# A nanobody against a fungal A/B barrel protein

An aspartate stands out at the binding site of this stress-response A/B barrel domain-containing protein from Pezizales. It places a negative charge right beside a valine, on a largely helical surface that mixes hydrocarbon with polar groups. The binder is a nanobody, a single antibody domain with three recognition loops, CDR1 to CDR3.

Target sequence: MPITHLVTFRLPPPTPAPSSLDSPSPTPAELLCSDFAALQHRCVRPDGTPYILNIRGGRNCSIEGLEQRGYTHTFVVEFASTEDRDYYVNEDPAHREFVGELVRAVVGGVDGVLVVDFEEGVY

Starting nanobody: QVQLQESGGGLVQPGGSLRLSCAASGTTLGKYNIGWYRQAPGKERELVASIFIFDLESYAESVEGRFTISRDNVKNTLYLQMNSLKPEDTAMYYCRDKYYDSWGQGTQVTVSS

Computed backbone of the complex, before any changes:
Amino acid sequence: MPITHLVTFRLPPPTPAPSSLDSPSPTPAELLCSDFAALQHRCVRPDGTPYILNIRGGRNCSIEGLEQRGYTHTFVVEFASTEDRDYYVNEDPAHREFVGELVRAVVGGVDGVLVVDFEEGVY
Amino acid sequence: QVQLQESGGGLVQPGGSLRLSCAASGTTLGKYNIGWYRQAPGKERELVASIFIFDLESYAESVEGRFTISRDNVKNTLYLQMNSLKPEDTAMYYCRDKYYDSWGQGTQVTVSS
């Protein structure tokens, strides 16, 4: 059964950008998000086979004015099966490295991350 | 469906050490996101230390280097070793297993001369 894995997290407010227009360096938030997206090709089974169907995400741009509890970014990861999601969570070394990076970057450590998994159409 | 019982709190002098225990029953401690929180009088509960996926340990900045979280799967118990205790560590300490959304009842730690 396919699994959709949502990861929502709190990043600190951006440091004021350099005043120079010639400063093309990505922000810490952009680097973290790029690393998250890269997991789609970096996460592989031991035989080298990629198993993540898709990763997409971005900065929170909600307009309804509902309670957001300070969450700033959401990513969506799609797995073909519970077995692939379980490998990602329990075994994958690229994911292990990224979790360390994410937890160091978010406000509040592990409490700054909200995860929800669901099967499409199961209510 | 895990019941959590903290112990090991008490009165200790600044610079002292305590080891908190959280015994779990009803089922095994969850594999993911188990930890210690504390609440000082008039303040909100704050995360002190946790064990997350991949056995990733995470610590509040105020306790890093002084506190160590660990678990013993045979005894189904979570621990917090607290060294170099300071008066600001005075709080009720709670064990939490976020997988089961379960809290213990708490154990009081008081650090005073």

Residues are numbered sequentially along each chain, not by an antibody convention. All structures and binding effects here are computed predictions, and experiments might show otherwise.

At the outset, the binder's K98 and Y37 meet that aspartate, target D111. CDR1 reaches target V89 and N90, while CDR2 lies against the target's helical surface from V89 to V103 and also touches V110. Each candidate makes one replacement in the working design, meaning the best design so far, and is compared with it.

## 1. K31R

Binder K31, in CDR1, hydrogen-bonds to target N90. The K31R variant is dropped, as it is predicted to bind worse. It yields no reliable binding arrangement. Arginine preserves the charge, but its broad, flat tip may fit here less well than lysine's compact amine.

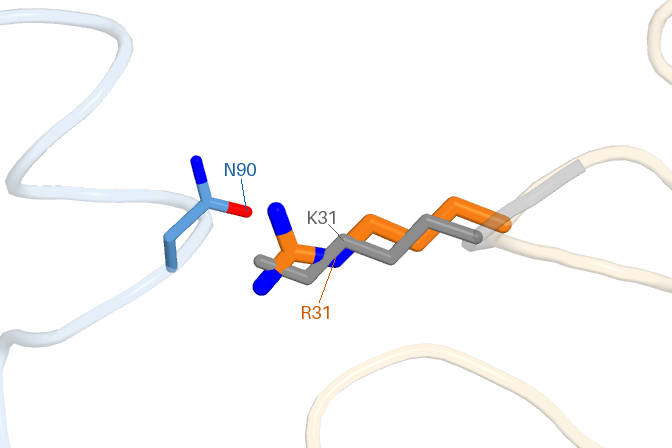
K31R beside target N90, with the old side chain gray, the new one orange and target residues blue. In every panel, a dashed line is a polar contact in that particular model; the text goes by what most predictions agree on, which may be fewer bonds.

## 2. F52H

In CDR2, binder F52 rests against target V99 and V110. The forecast for F52H is, in short, far worse, and phenylalanine stays. The complex cannot be placed with confidence. Histidine's polar ring is probably a poor partner for valines, which offer its nitrogens no side-chain hydrogen bonds.

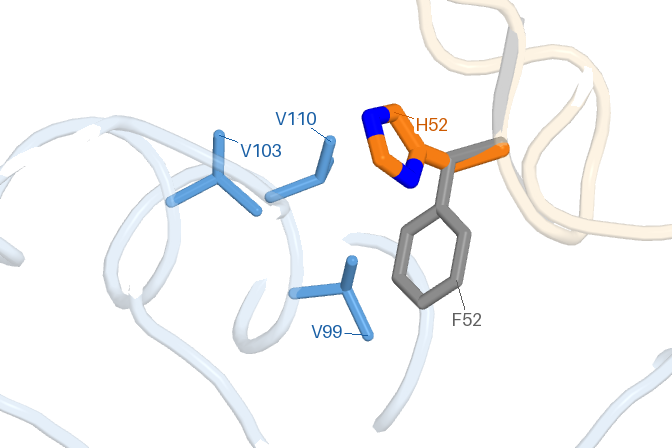
F52H, laid onto the earlier design's pose, with target V99, V103 and V110.

## 3. I34V

Binder I34, in CDR1, has no steady contact with the target. The binder with I34V roughly matches the working design in predicted binding and is not adopted. Valine also stays clear of the target. Elsewhere, binder K31 loses its hydrogen bond to target N90 and binder L56 leaves target V103, at little apparent cost.

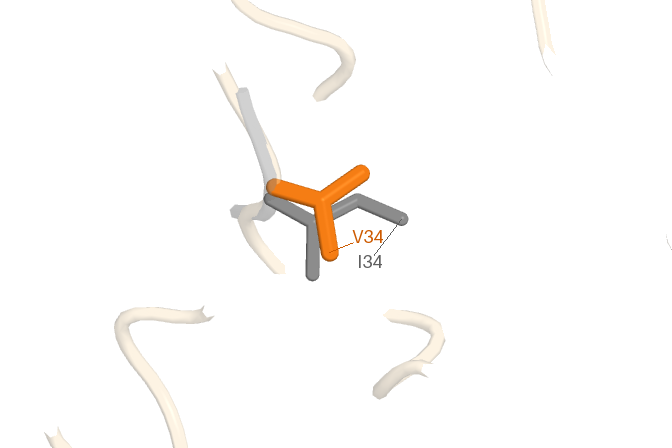
I34V, with no target residue close enough to be drawn.

## 4. F54V

Binder F54, in CDR2, nestles among target V89, N90, E91, H95, R96 and V99, and its backbone hydrogen-bonds to that arginine. The F54V variant is rejected, with far worse predicted binding. No dependable pose emerges. A short, branched side chain presumably cannot span the surface that the ring covers.

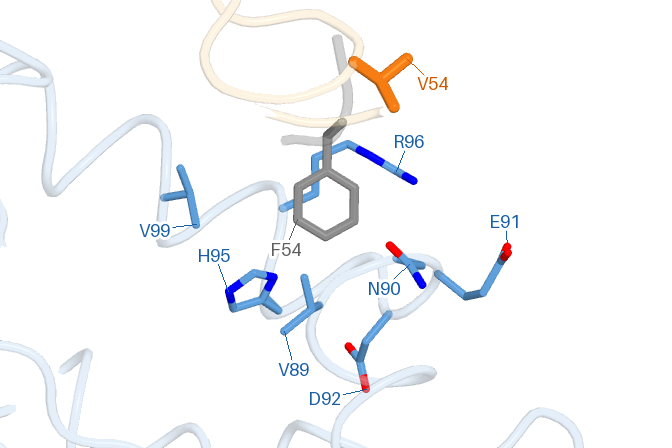
F54V with target V89, N90, E91, D92, H95, R96 and V99.

## 5. F52V

Valine now replaces binder F52, the ring against target V99 and V110. In a word, the prediction is better, and F52V enters the working design. V52 keeps the contact with V110 but gives up V99, and binder L56 leaves target V103. Since histidine fares badly here, the position seems to favor a nonpolar group without needing a ring. Why fewer contacts should help is unclear, though a compact residue may seat more easily.

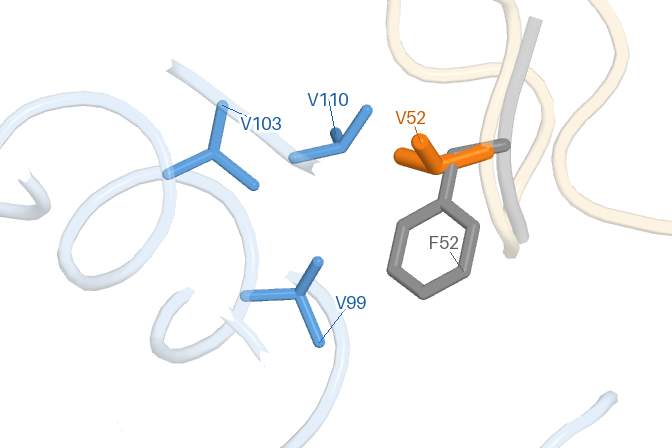
F52V with target V99, V103 and V110.

## 6. F54L

Leucine takes the place of binder F54, which in the updated design touches target V89 through D92, H95, R96 and V99. The binder with F54L is predicted to fall far short of the working design and is discarded. Its position on the target is uncertain. Leucine is hydrophobic and longer than valine, but likely misses the ring's flat face.

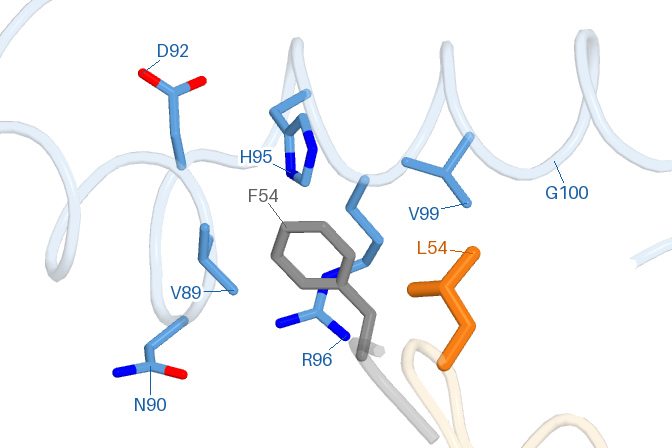
F54L with target V89, N90, D92, H95, R96, V99 and G100.

## 7. N33V

Binder N33, in CDR1, only grazes target V110. The N33V variant is predicted to bind better and becomes the working design. V33 makes a fuller contact with V110, although the binder's framework residue L47 loses touch with target D111. Exchanging an amide for hydrocarbon of similar size probably covers the target valine without burying polar atoms.

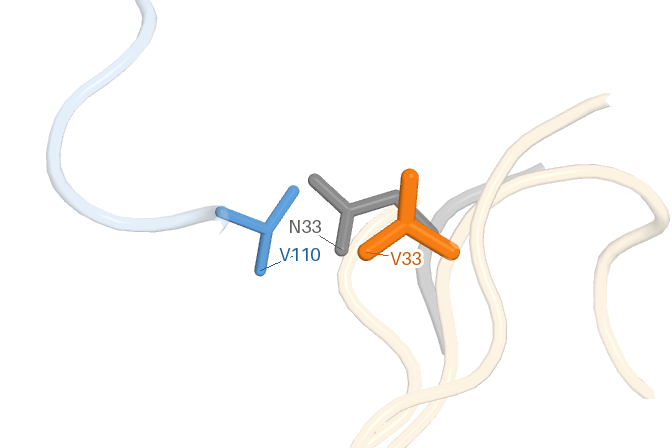
N33V beside target V110.

## 8. F54Y

This replacement adds a hydroxyl to binder F54, the ring set among target residues from V89 to V99. The computed verdict on F54Y is far worse, so it is left behind. Of the former partners, tyrosine retains only N90. Aromatic character is evidently not enough, perhaps because the hydroxyl finds no room or no suitable partner.

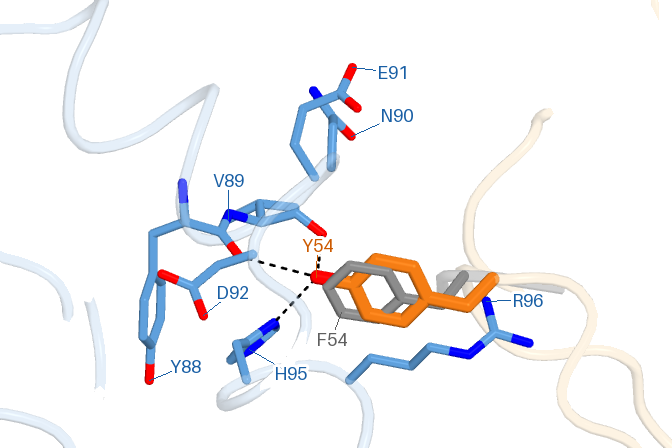
F54Y with target Y88 through D92, H95 and R96.

## 9. K98Y

Binder K98, in CDR3, forms a salt bridge with target D111. The binder with K98Y is predicted to outbind the working design and succeeds it. Y98 hydrogen-bonds to D111 and lies against target V110, while binder Y32 gains contact with target N90. An exposed salt bridge can be worth little in water, and tyrosine likely gains by serving both the aspartate and its nonpolar neighbor.

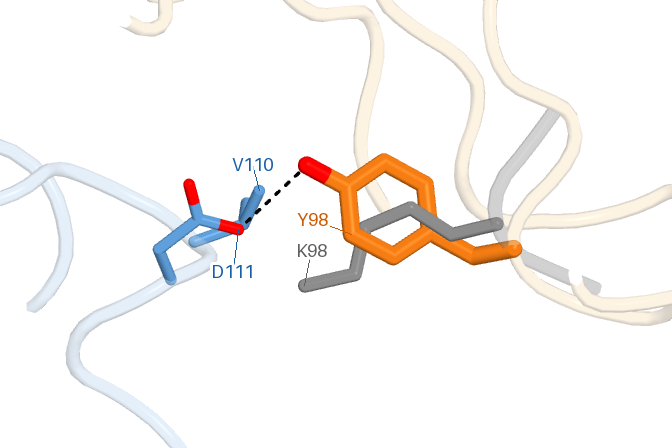
K98Y with target V110 and D111.

## 10. S58K

Binder S58, in CDR2, just brushes target V103. The S58K variant is dropped, with far poorer predicted binding. No convincing arrangement of the complex is found. A long, charged side chain may be hard to accommodate beside a valine, although serine's faint contact leaves the cause uncertain.

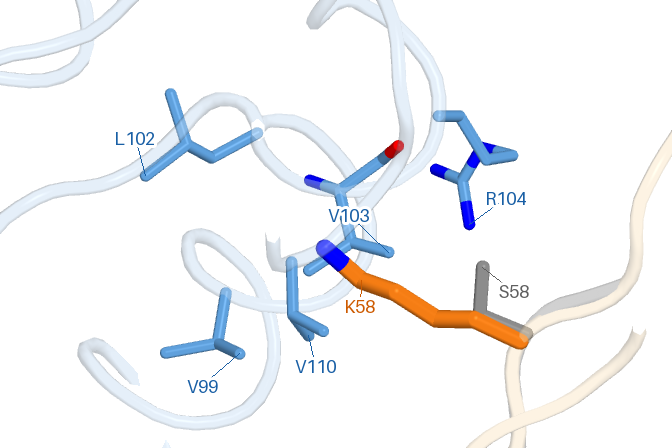
S58K, laid onto the earlier design's pose, with target V99, L102, V103, R104 and V110.

## 11. Y32D

In CDR1, binder Y32 leans on target V89 and N90 and hydrogen-bonds to the latter. The outlook for Y32D is far worse, and tyrosine remains. Aspartate holds no lasting contact. Binder L56 also parts from target R96, and binder Y98 loses its hydrogen bond to target D111. The short, charged group probably cannot replace the ring, and the disturbance appears to spread across the interface.

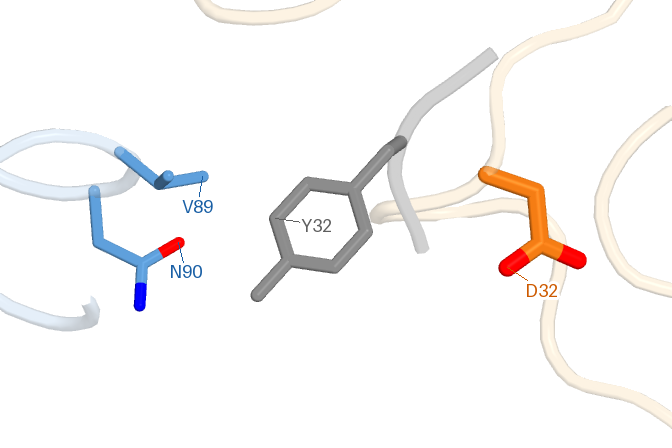
Y32D with target V89 and N90.

## 12. R96M

The binder has its own R96, in CDR3, which in the working design forms a salt bridge with target D111. The binder with R96M is predicted to perform far worse and is set aside. Methionine makes no stable contact, the pose shifts, and binder L56 leaves target R96. Unlike the earlier lysine at 98, this positive charge seems to help hold the nanobody in place.

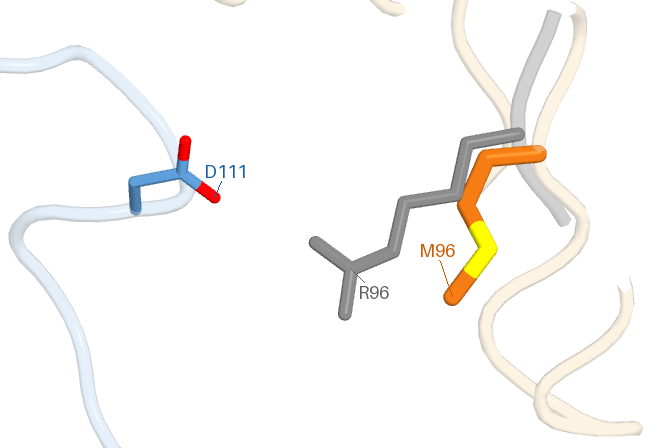
Binder replacement R96M beside target D111.

## 13. Y32F

This candidate removes the hydroxyl from binder Y32, which touches target V89 and hydrogen-bonds to N90. The Y32F variant is predicted to bind worse and is not kept. Phenylalanine still meets V89 but loses N90 altogether. The penalty is milder than with aspartate, suggesting that the ring and the hydroxyl each contribute.

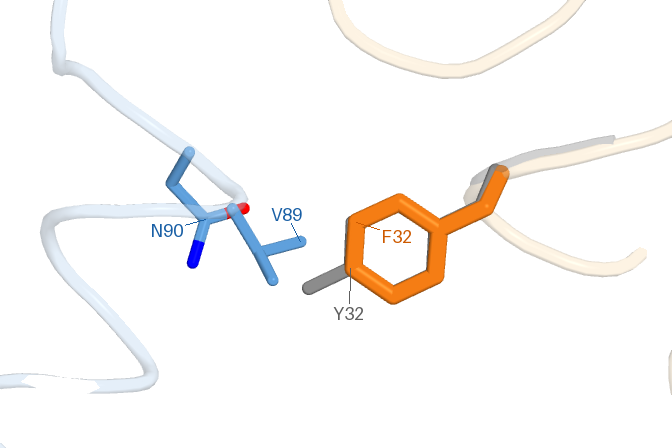
Y32F with target V89 and N90.

## 14. F54W

Tryptophan enlarges the ring at binder F54, which contacts target V89, N90, E91, H95, R96 and V99. Put briefly, F54W is predicted to be far worse, and it goes no further. W54 merely skims N90, and binder V52 loses target V110. The double ring is probably too bulky for the space that phenylalanine occupies.

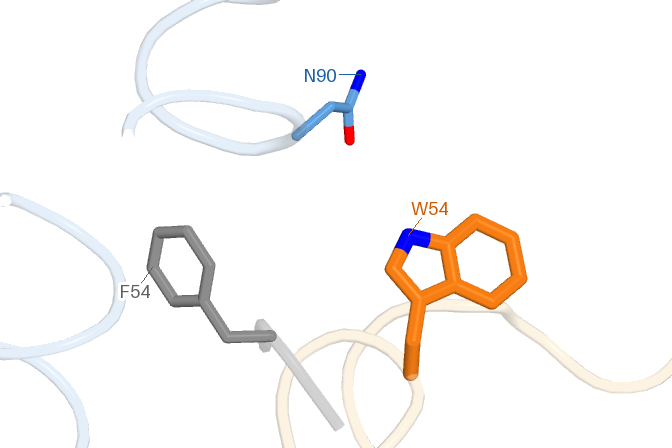
F54W with target N90, the old binder laid onto the new pose.

## 15. Y98I

Binder Y98 rests on target V110 and hydrogen-bonds to D111. The binder with Y98I trails the working design in predicted binding, so tyrosine is retained. Isoleucine hardly reaches V110 and cannot supply the hydrogen bond, while binder Y32 loses some contact with target N90. Lysine engages the aspartate and isoleucine offers only hydrocarbon, so tyrosine's advantage plausibly lies in combining both roles.

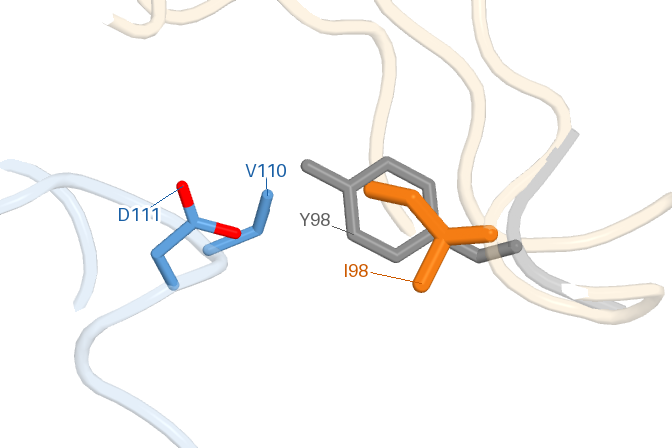
Y98I with target V110 and D111.

## 16. F54L

Leucine again replaces binder F54 among target residues V89 to V99, now with N33V and K98Y present. This F54L variant is also rejected, with far worse predicted binding. L54 has no persistent contact, binder V52 leaves target V110, and binder R96 loses its salt bridge to target D111. Binder L47 now touches D111, and binder D55 forms a salt bridge with target R96, but these gains apparently cannot offset the losses.

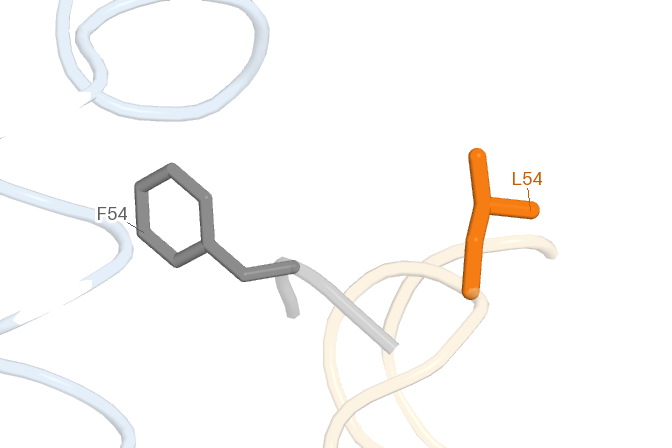
F54L, the old binder laid onto the new pose, with no target residue close enough to be drawn.

## 17. Y32L

Leucine replaces binder Y32, the partner of target V89 and N90. The prediction for Y32L comes down to far worse, and the working design stands. No trustworthy pose results. Phenylalanine also lacks the hydroxyl yet costs less, which suggests that ring shape matters beyond simple hydrophobicity.

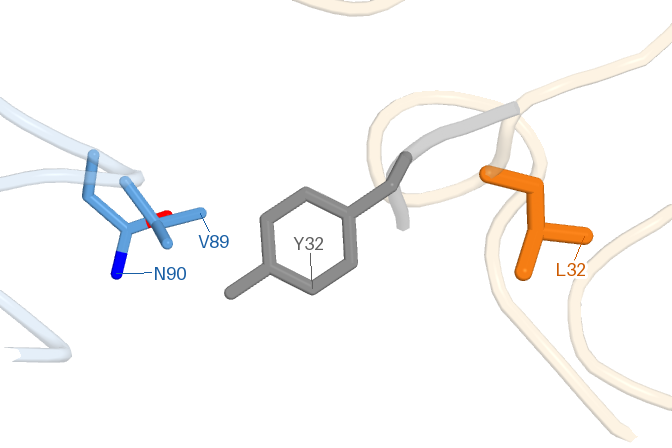
Y32L with target V89 and N90.

## 18. F54N

This candidate puts an amide in place of binder F54, against target V89, N90, E91, H95, R96 and V99. The binder with F54N is expected to bind far less well than the working design and is discarded. Its placement is unresolved. Although several of these neighbors are polar, they seem to call for a closely fitting nonpolar ring.

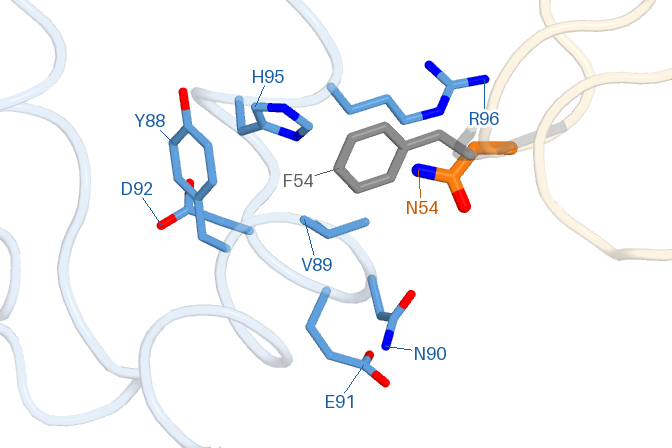
F54N with target Y88 through D92, H95 and R96.

## 19. Y32N

Asparagine replaces binder Y32, which covers target V89 and hydrogen-bonds to N90. The Y32N variant is dropped, being predicted to bind far worse. N32 keeps no regular contact with the target. An amide can form hydrogen bonds, but this one likely lacks tyrosine's reach and surface. Its neutrality also suggests that charge alone does not explain the aspartate result.

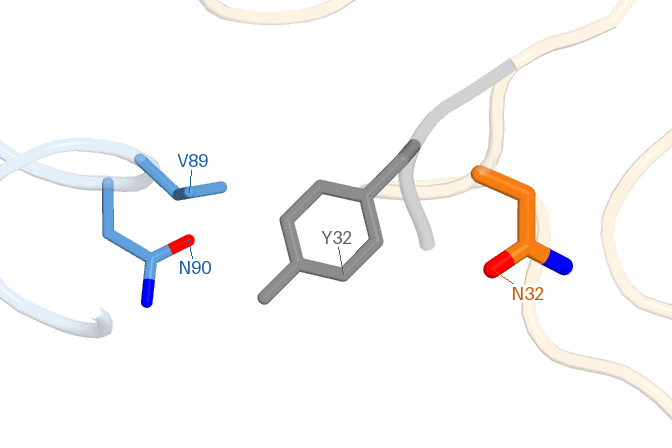
Y32N with target V89 and N90.

## What the target wants from a binder

The best design carries F52V, N33V and K98Y. It is predicted to bind far better than the starting nanobody, with a confidently modelled interface.

Final nanobody: QVQLQESGGGLVQPGGSLRLSCAASGTTLGKYVIGWYRQAPGKERELVASIVIFDLESYAESVEGRFTISRDNVKNTLYLQMNSLKPEDTAMYYCRDYYYDSWGQGTQVTVSS

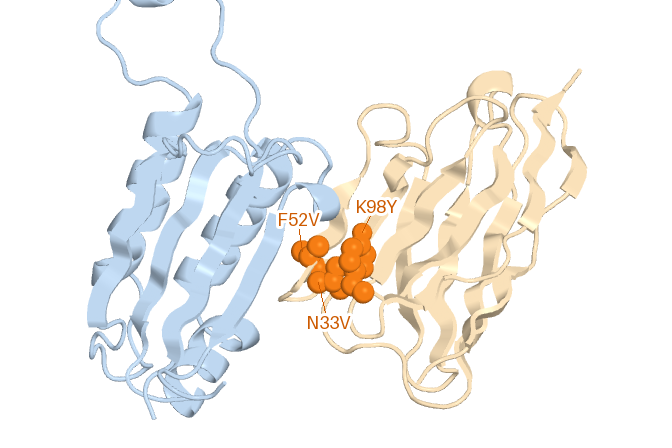
The final complex, with the target pale blue, the binder pale orange and the side chains that differ from the start as orange spheres.

The predictions favor phenylalanine at binder position 54, set among target V89, N90, E91, H95, R96 and V99. Every alternative tried, whether smaller, larger or more polar, is predicted to bind far worse. At binder position 32 they favor tyrosine, with a ring for target V89 and a hydroxyl for N90.

All the retained replacements converge on target V110. Here the predictions favor compact nonpolar residues at binder positions 33 and 52, and a tyrosine at 98 that also hydrogen-bonds to target D111. That aspartate takes a salt bridge from binder R96 and a hydrogen bond from binder Y37. Binder I53 and L56 cover target V99 and binder L47 touches target G109, though these three positions and Y37 are untested.

The predictions argue against arginine at binder position 31, histidine at 52, lysine at 58, and loss of the arginine at 96 or either tyrosine at 32 and 98. Overall, they favor well-fitted rings on the helical surface, nonpolar cover for target V110, and both charged and hydrogen-bonding partners for the aspartate beside it.